# Side-chain replacements in a nanobody against a lasso peptide biosynthesis B2 protein

The target was the lasso peptide biosynthesis B2 protein from Solirubrobacterales.

Target sequence, possibly a single domain: MRRRPEIADARAAWWTWRAVRDVRAQLRAGAVRDVRVPAPPAVPERAGRAVRLILRRESPSCFERSLVLQRWLAAQGQPVDLIVGTEGGARGNFTAHAWLDGESQPDGHRYVEMLRLAP

Starting nanobody, numbered sequentially like the target: QVQLVESGGGLVQAGGTLKLSCAASGSIEDFLIMAWYRQAPGKQRELVASIAINGNIDYADSVKGRFTISKDNAENTLYLRMNSLKPEDTAVYYCKAKRIGPGGYEPYWGQGTQVTVSS

Modelled complex:
Amino acid sequence: MRRRPEIADARAAWWTWRAVRDVRAQLRAGAVRDVRVPAPPAVPERAGRAVRLILRRESPSCFERSLVLQRWLAAQGQPVDLIVGTEGGARGNFTAHAWLDGESQPDGHRYVEMLRLAP
Amino acid sequence: QVQLVESGGGLVQAGGTLKLSCAASGSIEDFLIMAWYRQAPGKQRELVASIAINGNIDYADSVKGRFTISKDNAENTLYLRMNSLKPEDTAVYYCKAKRIGPGGYEPYWGQGTQVTVSS
């Protein structure tokens, strides 16, 4: 018997909420390369709308958001690398940003890739 | 969290050499960028040299060819070797680093070490 779509969305949302908090706890304790995002529930791809909604609501850092979304996509058979890039160098306002490979950068920044993390 | 402590400053005659160290209390392998800044009396703090996680190095024009930045991941230490020192290099030298942390990218500053170059 198939589960109702609303239950799948709720499970994905709950997982996303917990995943953000788990990632934050791990970042406080250790190295970025050692962070492990908990496995998402086995739910249909459409539940990814709930994942993205919770990510927007919880306002995670771009790195935290990218880690959680990367894990979700990998579980959906869509593995993508996480990229950390920087702009401005150390001479001025050094900024860093994290995103998933293939995402557009809407604010026109020219980031230099510094780190790439596979799922 | 991570503490940065500078050492190796002192008084040196023009034309001399000094090597500054910045010891971190934890691993430096995940720092996106580490850098040396300096602040001379009555002047703004300025970048001297930086080394990024991808190996990219940048120098201020005033120190190119005279200063060398390096790091040792095994000893969690950043270095600045300063050759052909000039009186205008007189300043407090600061270590800065930026890593990925919970909620965003975290800057760390050392307390500084005085370098004085006499004519």

All structures and binding outcomes here were predicted from modelled interfaces, and none was measured.

Variant 1. The binder received p.Asp30Gln in CDR1 and p.Ile53Leu in CDR2. Asp30 had rested against target Ala31 and Val32, hydrogen-bonded to the Val32 backbone and formed a salt bridge with Arg33, while Ile53 had touched target Met114. In this variant, predicted recognition of the target was about equal to that of the parent, the best design so far. Gln30 only grazed target Gly30 and Val32, and Leu53 lay against Arg33 and Leu115. A loss at one site may have offset a gain at the other. Neither replacement was kept.

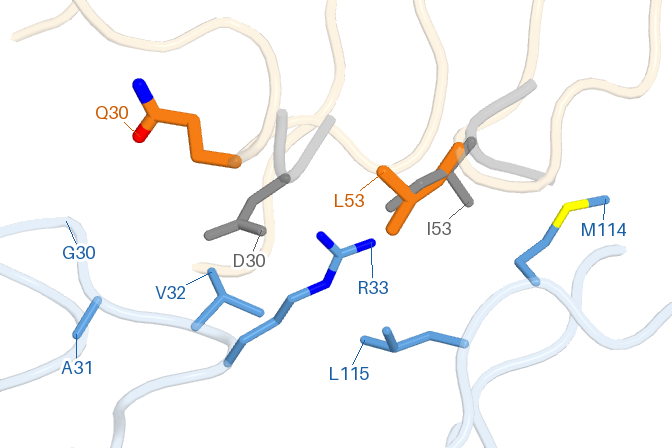
Replacements p.Asp30Gln and p.Ile53Leu, with old side chains gray, new ones orange, and target residues including Val32, Arg33, Met114 and Leu115 blue. Here and below, any dashes link polar atoms that lie close in one sampled model; the discussion ignores those that don't recur across predictions.

Variant 2. Next, p.Ile53Met was paired with p.Lys98Leu in CDR3. Ile53 had touched target Met114, and Lys98 had lain against target Phe94 and hydrogen-bonded to its backbone. With these replacements, binding was expected to increase relative to the parent. Met53 reached target Arg33 and Leu115, Leu98 merely brushed Phe94 and Ala96, and binder Arg99 lost its hydrogen bond to the target Leu27 backbone. Flexible methionine may have fitted well, but neither replacement could be credited alone. This variant became the parent.

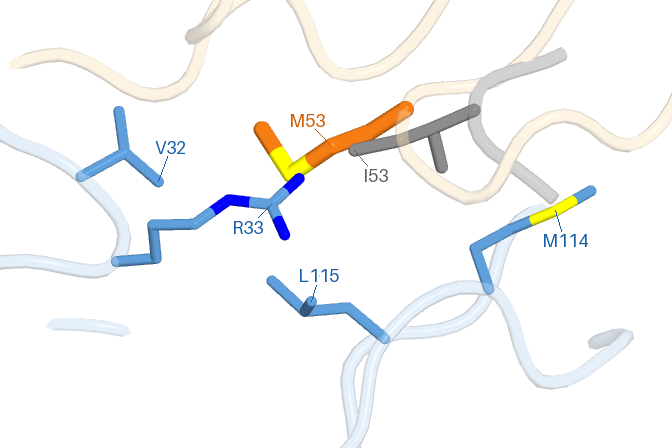
Replacement p.Ile53Met beside target Val32, Arg33, Met114 and Leu115.

Variant 3. This variant combined p.Asn54Trp in CDR2 with p.Ile100Asp in CDR3. Asn54 had contacted target Met114 and hydrogen-bonded to its backbone, and Ile100 had sat against target Val32 and Phe63. The pair was predicted to make the nanobody a far looser binder than the parent. No reliable bound arrangement emerged. Burying a carboxylate against nonpolar residues was a plausible cause, although the bulky tryptophan could also have interfered. Both were discarded.

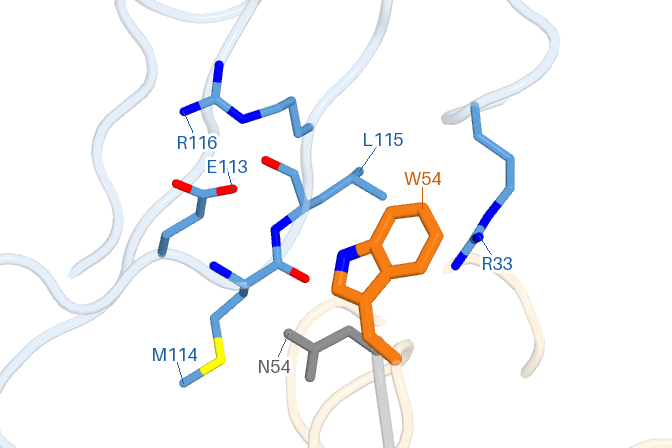
Replacement p.Asn54Trp laid onto the parent's pose, near target Arg33, Glu113, Met114, Leu115 and Arg116.

Variant 4. The replacement p.Tyr105Leu changed a CDR3 residue that had touched target Ala96. Against the parent, it roughly tied on predicted binding. Leu105 lay along target Phe94, Thr95 and Ala96. Elsewhere, binder Asp30 and Met53 gained contact with target Arg33 and Met114 respectively, while binder Tyr37 and Lys96 lost their hold on target Gly92. These changes may have balanced, and the aromatic ring appeared dispensable. The parent was retained.

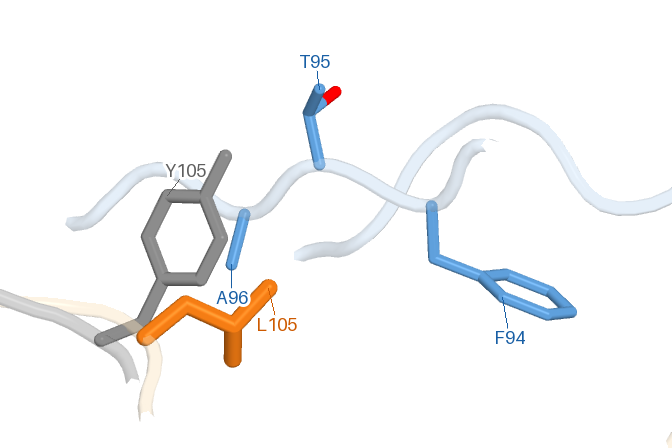
Replacement p.Tyr105Leu with target Phe94, Thr95 and Ala96.

Variant 5. In CDR1, p.Leu32Ile altered a residue that had rested on the target strand residues Val84 and Thr86. Modelled recognition of the target was about the same as in the parent. Ile32 kept Val84 and traded Thr86 for Met114, while binder Asp30, Ile33 and Leu47 adjusted their contacts. This largely nonpolar surface seemed to accept either branching pattern. Leu32 stayed.

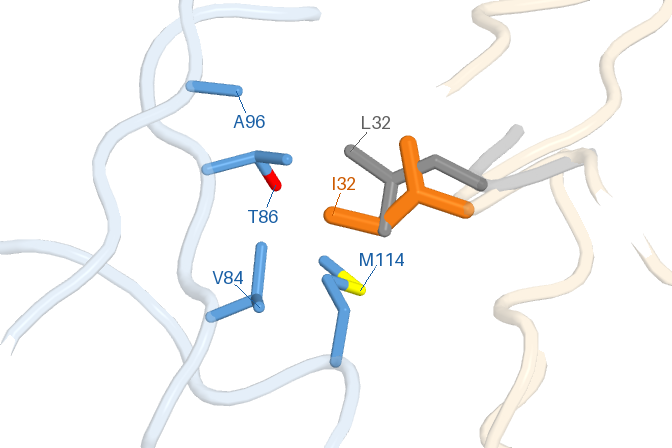
Replacement p.Leu32Ile among target Val84, Thr86, Ala96 and Met114.

Variant 6. Here p.Met53Asp came with p.Gly104Asn in CDR3. Met53 had leaned on target Arg33 and Leu115, and Gly104 had only skimmed target Ser61. Once both were replaced, binding was expected to decrease sharply relative to the parent. The binder could not be placed with confidence, so no contacts explained the drop. Either a charge beside Leu115 or the loss of glycine's backbone freedom might have contributed. Neither was carried forward.

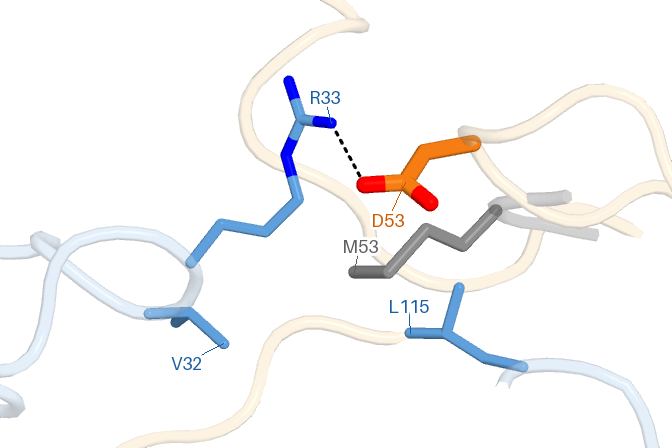
Replacement p.Met53Asp near target Val32, Arg33 and Leu115.

Variant 7. The CDR1 replacement p.Glu29Tyr removed a glutamate that had made glancing contact with target Arg33. It was predicted to leave the binder neither much tighter nor much looser than the parent. Tyr29 found no lasting partner on the target, so little was apparently lost or added. The parent stood.

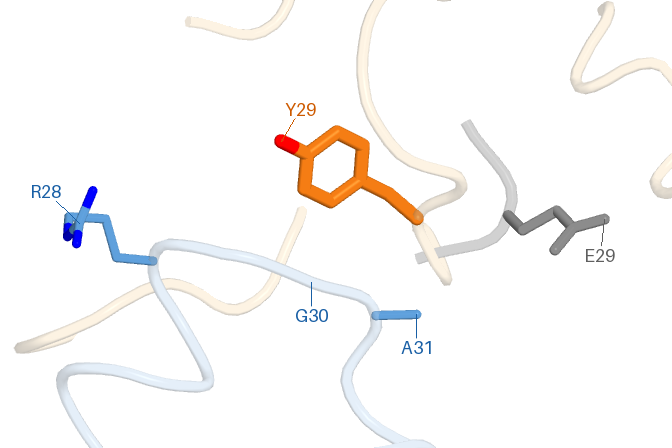
Replacement p.Glu29Tyr with target Arg28, Gly30 and Ala31.

Variant 8. The binder received p.Leu32Arg and, in CDR3, p.Arg99Leu. Leu32 had contacted target Val84 and Thr86, and Arg99 had hydrogen-bonded to the target Gly30 backbone. Against the parent, the pair lost heavily on predicted binding. No dependable complex was obtained. A long, charged side chain probably suited the Val84 surface less well than leucine or isoleucine, although the effect of Leu99 could not be separated. Both were dropped.

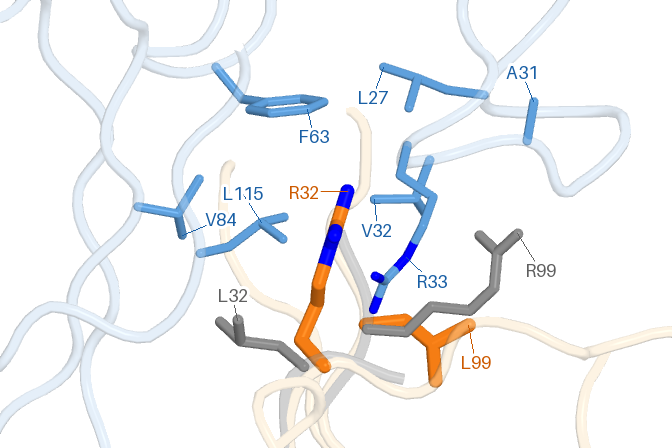
Replacements p.Leu32Arg and p.Arg99Leu laid onto the parent's pose, with target residues including Leu27, Val32, Phe63 and Val84.

Variant 9. This time p.Met53Asp was made alone, again removing the methionine that had touched target Arg33 and Leu115. Predicted recognition of the target was far poorer than in the parent. Asp53 did form a salt bridge with Arg33, but binder Asp30 lost its packing against target Val32, and binder Lys96 its hydrogen bond to the target Gly92 backbone. The ion pair probably could not repay the lost nonpolar contact and the cost of stripping water from a carboxylate. This replacement alone could therefore have accounted for variant 6. Met53 stayed.

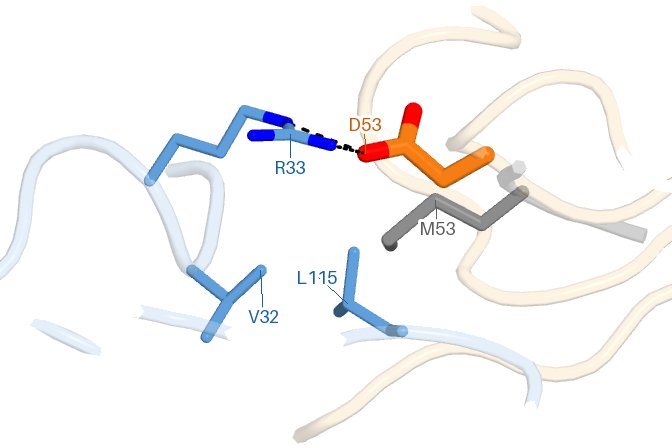
Replacement p.Met53Asp beside target Val32, Arg33 and Leu115.

Variant 10. The reversion p.Met53Ile was combined with p.Pro102Phe in CDR3. Met53 had touched target Arg33 and Leu115, and Pro102 had sat on the target helix bearing Arg24, Leu27 and Arg28. With both changes, binding was expected to stay about level with the parent. Ile53 returned to target Met114, and Phe102 met the same helical residues as proline had. The helix seemed to have room for a larger ring, though opposing effects could have cancelled. The parent was unchanged.

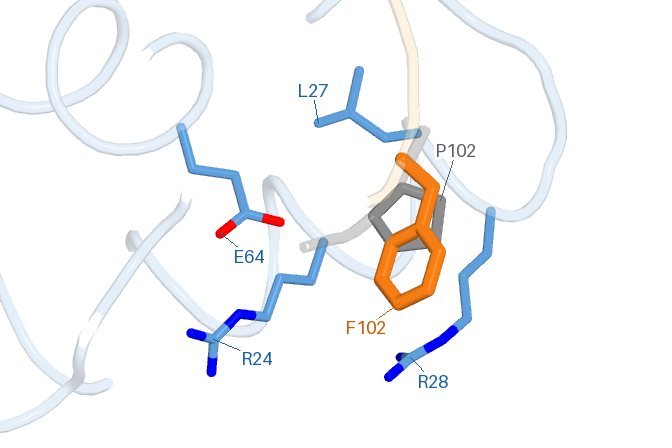
Replacement p.Pro102Phe with target Arg24, Leu27, Arg28 and Glu64.

Variant 11. Within CDR3, p.Leu98Tyr accompanied p.Ile100Lys. Leu98 had lightly touched target Phe94 and Ala96, and Ile100 had nestled against target Val32 and Phe63. The pair was predicted to give a much looser binder than the parent. The model yielded no trustworthy placement. As in variant 3, a charge at position 100 was the suspected cause, now with the opposite sign, but each time another replacement clouded the inference. Neither change was kept.

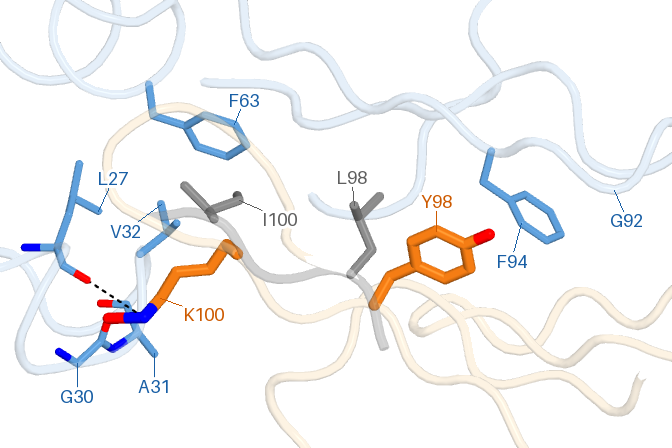
Replacements p.Ile100Lys and p.Leu98Tyr with target residues including Val32, Phe63, Gly92 and Phe94.

Variant 12. The replacements p.Lys96Ile and p.Arg99Gln removed CDR3 side chains that had hydrogen-bonded to the target backbone at Gly92 and Gly30 respectively. Against the parent, this variant was close to a tie on computed binding. Neither new residue held a stable contact with the target. Those hydrogen bonds had perhaps added little, as is common where water competes for the same groups. The parent was retained.

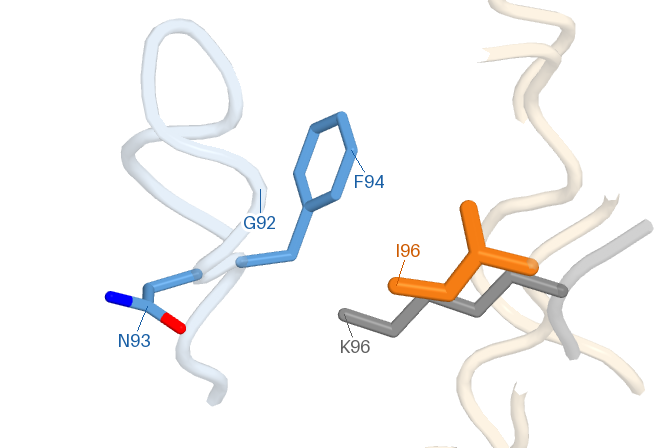
Replacement p.Lys96Ile near target Gly92, Asn93 and Phe94.

Variant 13. The replacement p.Glu29Ile changed the CDR1 glutamate that had just reached target Arg33. In this variant, predicted recognition of the target improved over the parent. The Ile29 backbone hydrogen-bonded to Arg33. Binder Met53 also gained contact with target Met114, and binder Tyr105 met target His97 and hydrogen-bonded to the Ala98 backbone. Since tyrosine had removed the same charge without benefit, isoleucine's branched shape may have helped by settling the loop. This variant became the parent.

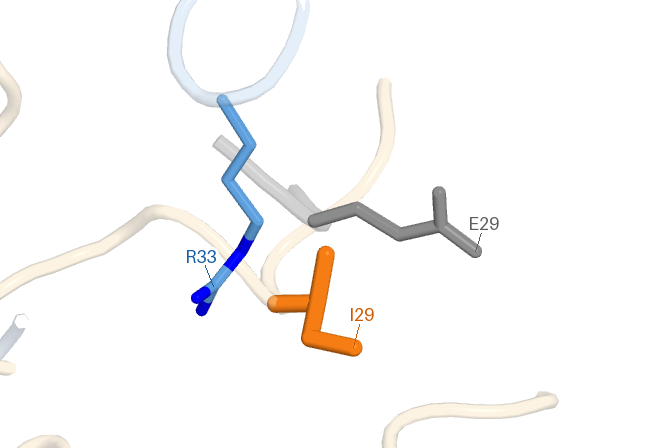
Replacement p.Glu29Ile beside target Arg33.

Variant 14. Next came p.Leu98Ala with p.Arg99Glu. Leu98 had grazed target Phe94 and Ala96, and Arg99 had bonded to the target Gly30 backbone. With this pair, binding was expected to fall far below that of the parent. Neither new residue kept a steady contact, and the binder shifted. Its framework gained contacts with target Ala90 and Arg91, while CDR1 gained Ala31 but lost packing against Val32, Val84 and Thr86. Because glutamine had been tolerated at 99, the negative charge there or the smaller residue at 98 was a likelier cause than the missing hydrogen bond. Both were discarded.

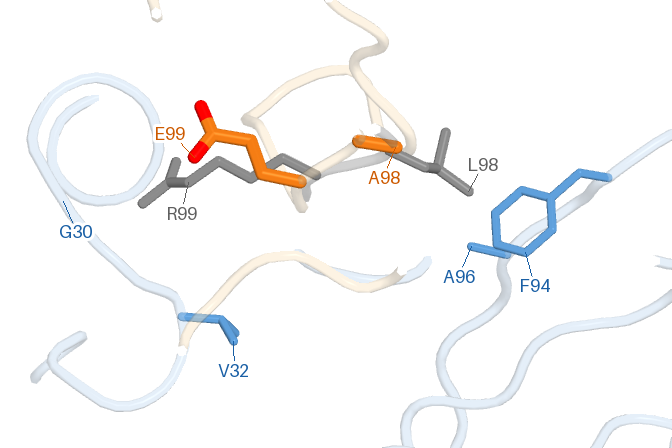
Replacements p.Leu98Ala and p.Arg99Glu with target Gly30, Val32, Phe94 and Ala96.

Variant 15. In CDR2, p.Ala52Leu was paired with the CDR3 reversion p.Leu98Lys. Ala52 had touched target Met114, and Leu98 had brushed target Phe94 and Ala96. Together they were predicted to make the nanobody a tighter binder than the parent. Leu52 lay against Met114 and Lys98 against Phe94. The binder shifted, with Ile29 trading its hydrogen bond to target Arg33 for packing, Asp30 bonding to that residue's backbone, and Leu32 leaving target Val84 and Thr86. Fuller coverage of Met114, renewed contact with Phe94, or both may have helped. Both replacements were carried forward.

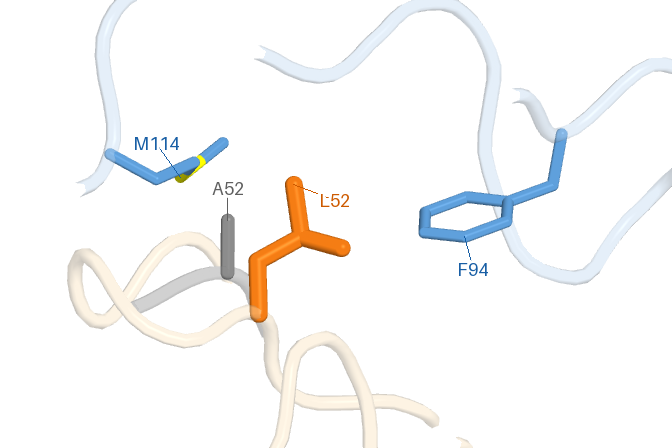
Replacement p.Ala52Leu with target Phe94 and Met114.

Variant 16. CDR1 received p.Asp30Asn and p.Ile33Thr. Asp30 had contacted target Ala31 through Arg33, holding Arg33 by a salt bridge and a hydrogen bond to its backbone. Binder Ile33 had covered target Gly89, Ala90 and Phe94. Against the parent, the pair lost by a wide margin on predicted binding. Asn30 touched Val32 and hydrogen-bonded to Arg33 without a salt bridge, and Thr33 kept only Phe94. CDR3 also lost contacts at target Arg24 and Leu27. The missing charge and the reduced nonpolar surface were both plausible causes. The parent stood.

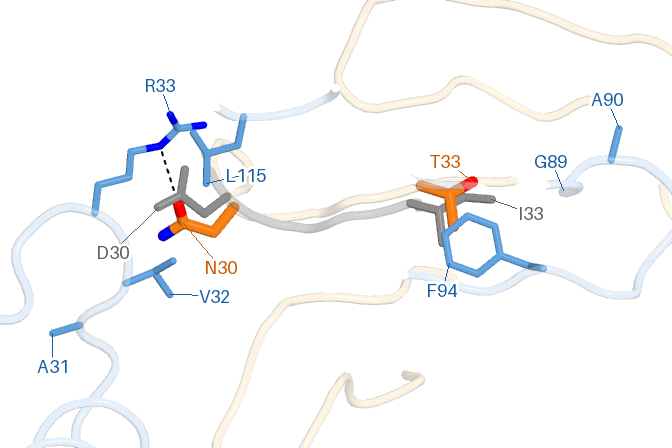
Replacements p.Asp30Asn and p.Ile33Thr with target residues including Val32, Arg33, Gly89, Ala90 and Phe94.

The best design overall was variant 15, predicted to bind far better than the starting nanobody. It carried p.Glu29Ile, p.Ala52Leu and p.Ile53Met, with position 98 back at lysine.

Final sequence: QVQLVESGGGLVQAGGTLKLSCAASGSIIDFLIMAWYRQAPGKQRELVASILMNGNIDYADSVKGRFTISKDNAENTLYLRMNSLKPEDTAVYYCKAKRIGPGGYEPYWGQGTQVTVSS

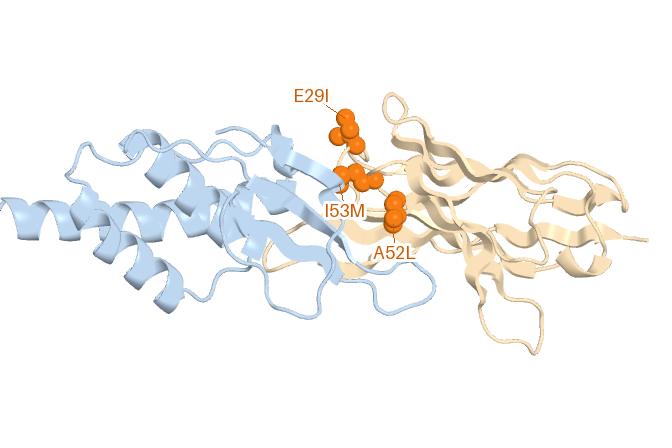
The whole final complex, with the target pale blue, the binder pale orange and side chains that differ from the start as orange spheres.

For this target, the predictions favored nonpolar side chains across much of the interface. Binder Ile100 lay against target Val32, Phe63 and Val84, binder Leu52 and Met53 against Met114, and binder Leu32 and Ile33 around Phe94, which the long side chain of Lys98 also touched. Around these sat branched Ile29 and acidic Asp30 at target Arg33, while binder Asp58, never varied, paired with target Arg91. There appeared to be latitude for isoleucine at binder positions 32 and 96, glutamine at 99, phenylalanine at 102 and leucine at 105.

The clearest thing to avoid was aspartate at binder position 53, even with a salt bridge on offer. On the weaker evidence of paired replacements, the predictions also disfavored either charge at 100, arginine at 32, alanine at 98 together with glutamate at 99, and giving up the Asp30 charge along with the bulk of Ile33.